# Reading an antibody interface with an XRE-family transcriptional regulator

Target, an XRE-family transcriptional regulator: MPIRVTLDRMLLERRMSLTELCDRVGITMANLSILKTGKAKAVRFSTLEALCRELGCQPGDLLSFDDDDEEDSRDAPR

Starting antibody Fv: VH: EVQLVESGGGLVQPGGSLRLSCAASGYTSTFYYIHWVRQAPGKGLEWIGGIFPSNGRTIFSPKFKGRFTISADTSKNTAYLQMNSLRAEDTAVYYCARALTRFPMEYWGQGTLVTVSS VL: DIQMTQSPSSLSASVGDRVTITCRASSSDSKIYVHWYQQKPGKAPKLLIYSTDKLESGVPSRFSGSRSGTDFTLTISSLQPEDFATYYCQQDRYTATFGQGTKVEIK

The site took in the target's helical residues E13, R14, E20, D23, R24, V25, R53, E54 and L55, and its loop residues R15, M16, G26, G56, C57 and Q58. Target residues carry no prefix, while H: and L: mark the antibody's heavy and light chains, each numbered sequentially.

All structures and binding outcomes here were computed, and none was measured. Each round applied replacements to the baseline, meaning the best design so far, and was compared with it.

## Round 1: H:S54→G + H:L100→H + H:R102→G + L:Y50→H

The call for this set was that predicted binding fell sharply. The variant could not be placed reliably, so only the old contacts offered clues. The glycines removed the side chains behind H:S54's hydrogen bond to Q58 and H:R102's salt bridge with E54. The histidines replaced residues that had rested against R14 and R15.

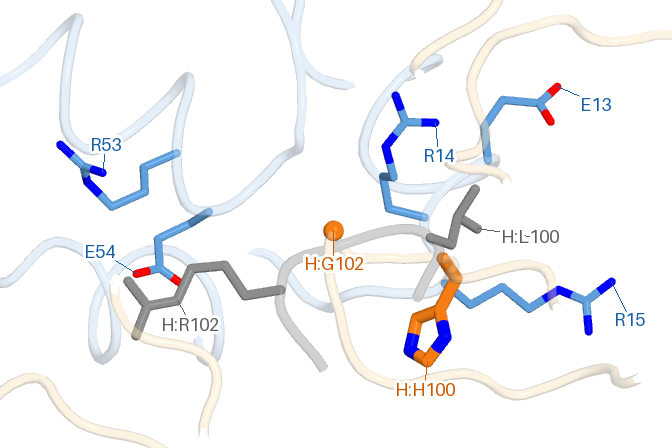
H:L100→H and H:R102→G near R14, R15, R53 and E54, with old side chains gray, new ones orange and target residues blue. The close-ups each come from a single predicted structure, whose polar contacts are dashed; the text follows the consensus of the predictions, so the two can differ.

## Round 2: H:T101→L + H:R102→F + L:S30→R

The computed result was a large loss relative to the baseline, with no dependable bound structure. H:T101 had nestled against R14, M16 and L55, where leucine may have been too bulky. Phenylalanine could not reproduce H:R102's charge pairing with E54, and L:S30 had no regular contact to lose.

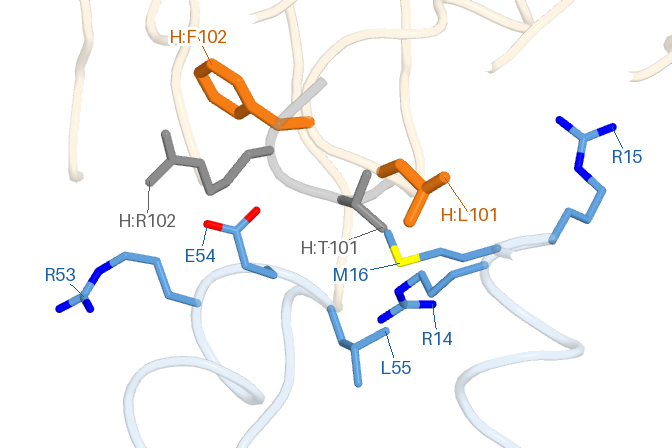
H:T101→L and H:R102→F beside R14, M16, R53, E54 and L55.

## Round 3: H:F31→E + H:Y33→F + L:R93→N

The predicted effect was strongly unfavorable, and the binding position was left unresolved. H:F31 had lain against C57, Q58 and D61, so glutamate risked repelling D61. H:Y33 had hydrogen-bonded to the backbone of R53, and L:R93 to that of D23. Losing the tyrosine hydroxyl and the arginine's reach may have disrupted those bonds.

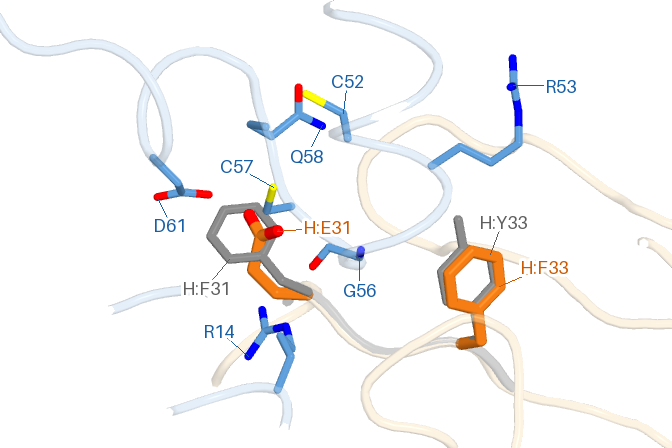
H:F31→E and H:Y33→F laid onto the baseline's pose, near R53, G56, C57, Q58 and D61.

## Round 4: H:Y33→G + H:L100→F + H:E106→S + L:Y33→E

With these replacements, the binder was predicted to hold the target far less firmly. No trustworthy arrangement emerged. Glycine removed the ring beside G56, phenylalanine added bulk beside R14, and serine gave up the salt bridge with R15. L:Y33 had touched E20 and hydrogen-bonded to D23, acidic neighbors that would probably repel a glutamate.

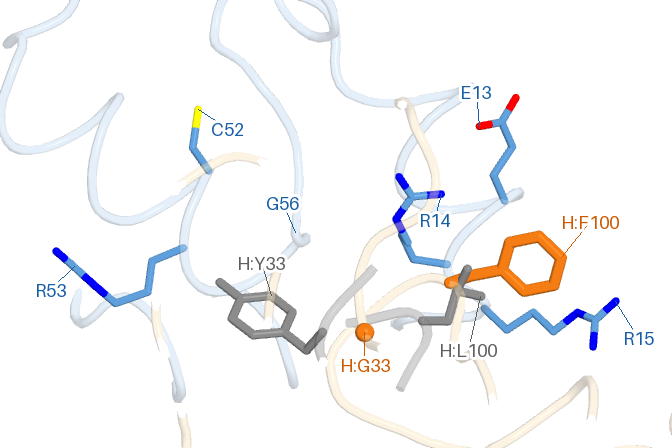
H:L100→F and H:Y33→G near R14, R15, R53 and G56.

## Round 5: H:F31→T + H:R102→Y + H:E106→D + L:R93→Y

Incorporating this set greatly reduced expected affinity and left the complex poorly defined. Tyrosine could not keep H:R102's salt bridge with E54, and aspartate, though still acidic, might have fallen short of R15. The H:F31 contacts around Q58 and the L:R93 bond to D23 were also at risk, so no single cause stood out.

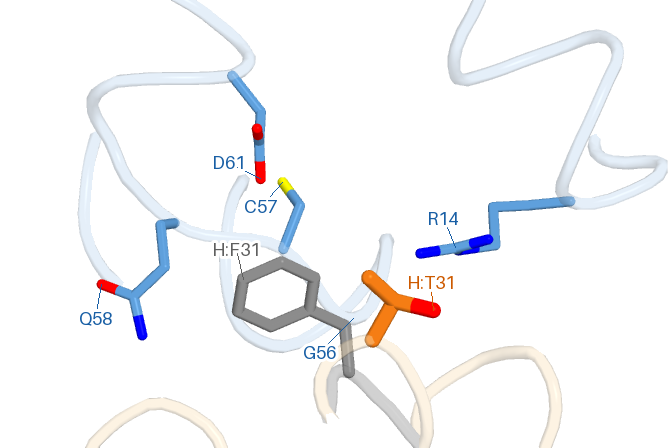
H:F31→T beside C57, Q58 and D61.

## Round 6: H:S29→F + H:Y33→K + L:Y50→V

The modelled interface after these replacements was plausibly more stable, and all three entered the baseline. Their own contacts did not explain the gain. Position H:29 stayed clear of the target, H:K33 only grazed G56 and lacked the tyrosine's bond to R53, and L:V50 lost touch with R15.

The neighbors were more informative. H:F31 moved from C57 and Q58 to M10 and E13, and H:Y32 gained a hydrogen bond to E13, although H:R57 lost its salt bridge with E49. This resettling of the first heavy-chain loop may have helped, but it could not be credited to one replacement.

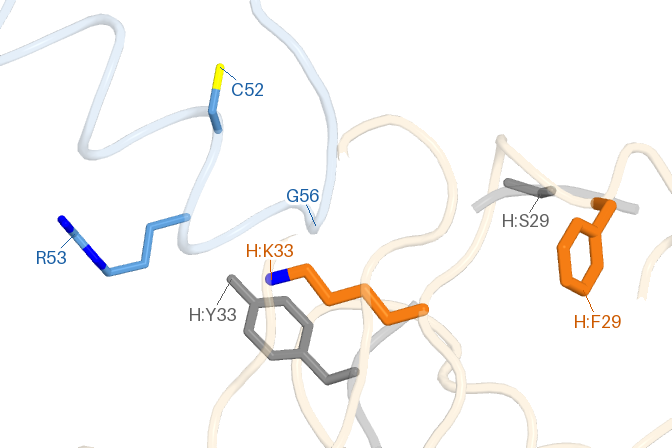
H:Y33→K and H:S29→F, shown with C52, R53 and G56.

## Round 7: H:S54→Q + H:N55→H + H:T101→F + L:Y33→D

The call here was a steep drop in predicted binding, without a reliable placement. H:S54 had hydrogen-bonded to Q58, which H:N55 merely brushed, and both became larger. Phenylalanine may have crowded H:T101's spot against R14 and M16. Aspartate at L:33 swapped a ring that bonded to D23 for a like charge.

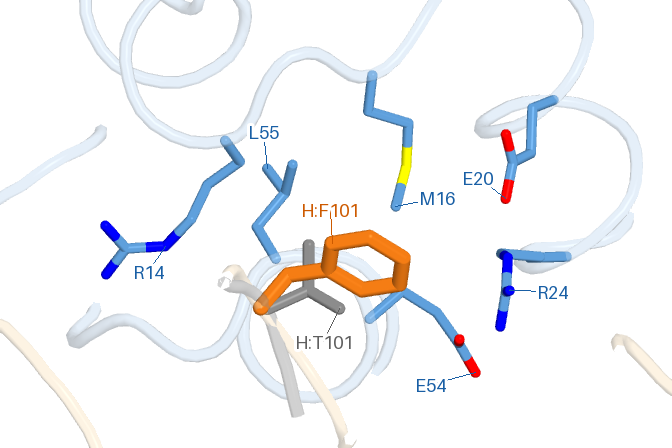
H:T101→F laid onto the baseline's pose, among R14, M16, E54 and L55.

## Round 8: H:F31→I + H:S54→G + H:N55→G

The computed result was a loss relative to the baseline, though milder than the earlier ones. H:I31 kept a backbone hydrogen bond to R14 but lacked the ring's contacts with M10 and E13, and H:Y32 lost its bond to E13. H:G54 let go of Q58, while H:G55 remained marginal. The combined loss of polar contacts was a reasonable explanation.

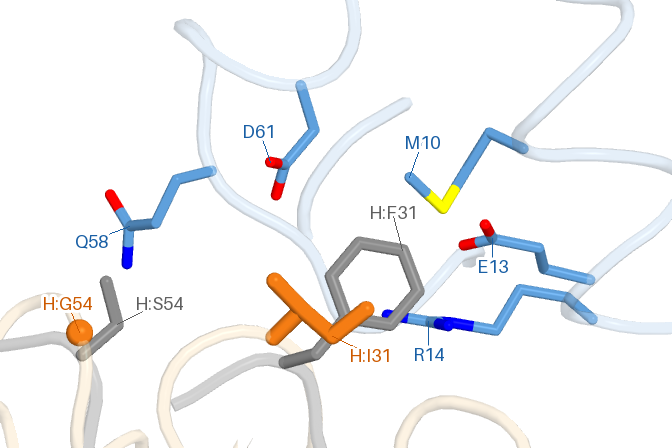
H:F31→I and H:S54→G near M10, E13, R14 and Q58.

## Round 9: H:N55→T + H:T101→W + H:E106→I + L:H35→W

The modelled effect on binding was strongly unfavorable. H:W101 kept R14 and M16 and also reached L55, and L:K31 came to rest against D23, so added contact did not guarantee improvement. H:T55 and L:W35 stayed at the fringes of Q58 and R24. The clearest casualty was the salt bridge with R15, which uncharged H:I106 could not form, though the bulky tryptophans may also have caused strain.

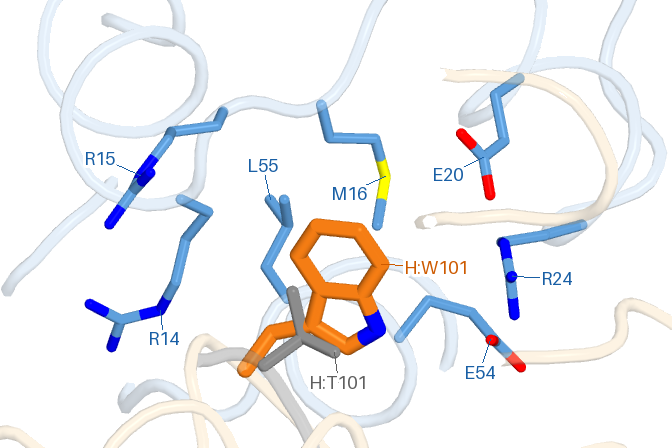
H:T101→W among R14, R15, M16 and L55.

## Round 10: H:Y32→E + H:F52→D + L:Y33→K + L:D92→G

This variant was predicted to hold the target much less firmly, and its position was uncertain. Glutamate put a like charge where H:Y32 had bonded to E13. Aspartate removed the H:F52 ring from G56, C57 and Q58, and glycine removed L:D92's salt bridge with R24. Lysine at L:33 might have suited E20 and D23, but it also faced positive R24.

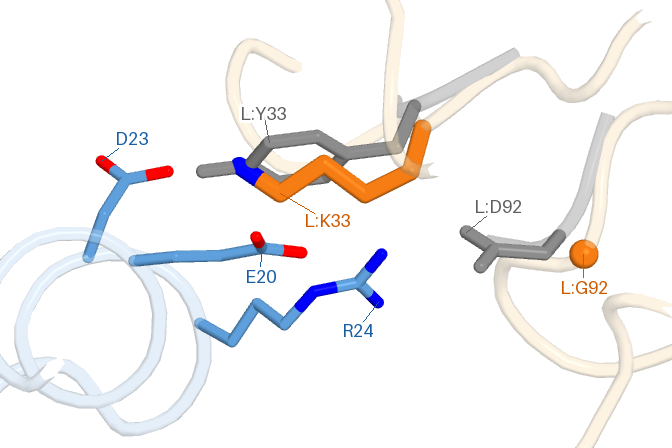
L:Y33→K and L:D92→G laid onto the baseline's pose, beside E20, D23 and R24.

## Round 11: H:F31→S + L:K31→R + L:V50→Y + L:K54→N

Incorporating these replacements boosted expected affinity, and all four were carried forward. L:K31 had only skimmed D23 through G26, whereas arginine settled against D23 and hydrogen-bonded to its backbone. The restored L:Y50 lay against R15 and hydrogen-bonded to it. L:N54 made just a glancing contact with E20.

H:S31 gave up M10 and E13 but kept the backbone bond to R14, and unlike in round 8, H:Y32 kept its bond to E13. The ring at H:31 therefore seemed dispensable here, and the new light-chain bonds plausibly supplied the gain.

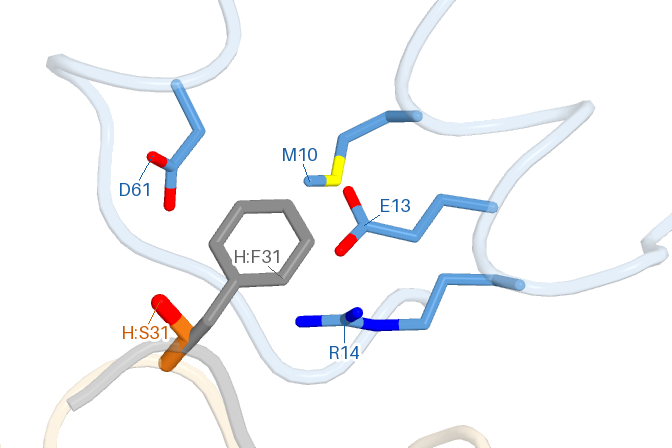
H:F31→S near M10, E13 and R14.

## Round 12: H:F52→W + H:L100→R + L:Y33→L

The modelled interface was plausibly far less stable. H:W52 preserved the contacts with G56, C57 and Q58. H:R100 added a bond to the R14 backbone but brought positive charge close to R15. L:L33 still touched R24 but lost E20 and the hydrogen bond to D23. Elsewhere, H:S54 released Q58 and H:T101 traded M16 for L55. Repulsion and the missing tyrosine were both credible causes.

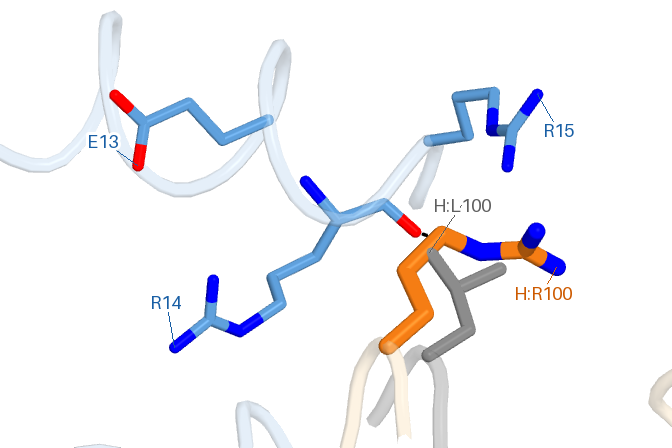
H:L100→R beside E13, R14 and R15.

## Round 13: H:S31→T + H:F52→I + H:L100→E + L:Y33→K

The call was that predicted binding went far down, with no convincing bound structure. Glutamate at H:100 looked complementary to R14 and R15, and threonine could in principle keep H:31's backbone bond. However, the set also removed the H:F52 ring over G56 to Q58 and the L:Y33 ring beside D23, which may have outweighed any attraction.

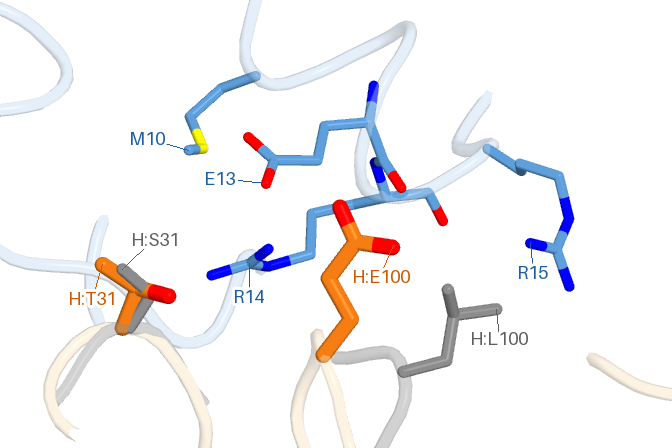
H:L100→E and H:S31→T laid onto the baseline's pose, near E13, R14 and R15.

## Round 14: H:K33→W + H:I34→L + L:T52→N

The computed result was rough parity with the baseline, which was retained. H:W33 rested on G56, where lysine had made only faint contact, while positions H:34 and L:52 stayed away from the target. H:S54 again released Q58, and H:T101 again traded M16 for L55. Since those shifts were tolerated here, they probably did not explain round 12 by themselves.

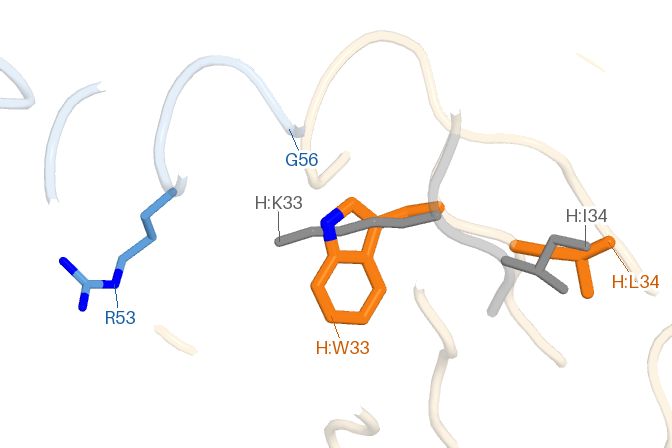
H:K33→W and H:I34→L, shown with R53 and G56.

## Round 15: H:S31→D + H:F52→G + L:H35→Q + L:S51→K

The predicted effect was heavily unfavorable, and the binder could not be positioned with confidence. Glycine stripped away the surface covering G56 to Q58, and aspartate at H:31 added negative charge near E13. L:S51 had hydrogen-bonded to E20, and lysine may have been too long there despite its attractive charge. L:H35 had only brushed R24.

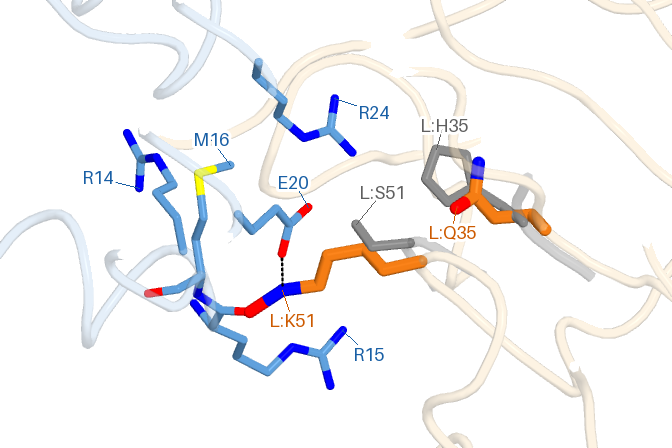
L:S51→K and L:H35→Q near R15, E20 and R24.

## The resulting design

The best design was the baseline from round 11: VH: EVQLVESGGGLVQPGGSLRLSCAASGYTFTSYKIHWVRQAPGKGLEWIGGIFPSNGRTIFSPKFKGRFTISADTSKNTAYLQMNSLRAEDTAVYYCARALTRFPMEYWGQGTLVTVSS VL: DIQMTQSPSSLSASVGDRVTITCRASSSDSRIYVHWYQQKPGKAPKLLIYSTDNLESGVPSRFSGSRSGTDFTLTISSLQPEDFATYYCQQDRYTATFGQGTKVEIK

It differed from the start by H:S29→F + H:F31→S + H:Y33→K + L:K31→R + L:K54→N, with L:Y50 restored. It was predicted to bind better than the start, and its modelled interface carried moderate confidence.

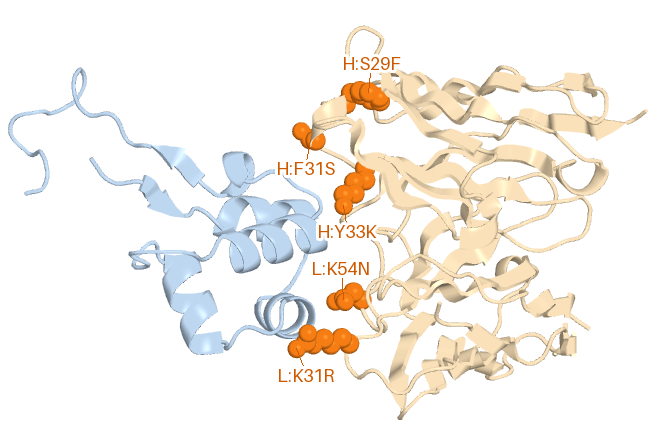
The whole final complex, with the target pale blue, the binder pale orange and side chains that differ from the start as orange spheres.

## What this target wants from a binder

Because replacements always came in groups, each preference was an inference. Around E13 to M16, the predictions favored a hydrogen-bonding tyrosine at H:32, an uncharged leucine at H:100 and a compact threonine at H:101. Backbone bonds from H:31 and H:100 held R14, while acidic H:E106 and L:E56, together with L:Y50, engaged R15.

Along E20 to R24, they favored L:Y33 for its ring and hydrogen bond, a small polar L:S51 for E20, L:R31 for D23 and acidic L:D92 for R24. Over G56 to Q58, they favored the aromatic H:F52, supported by H:S54. H:33 appeared more tolerant, accepting lysine or tryptophan.

The predictions argued against sets that removed L:Y33, H:F52 or H:E106, enlarged H:101, or put like charges beside R15, E20 or D23. Every set replacing H:R102 also fared poorly, although its final contacts, close to positive R53, did not explain why. Overall, the predictions favored adding hydrogen bonds around this core while leaving its rings and its charge pairs with R15 and R24 intact.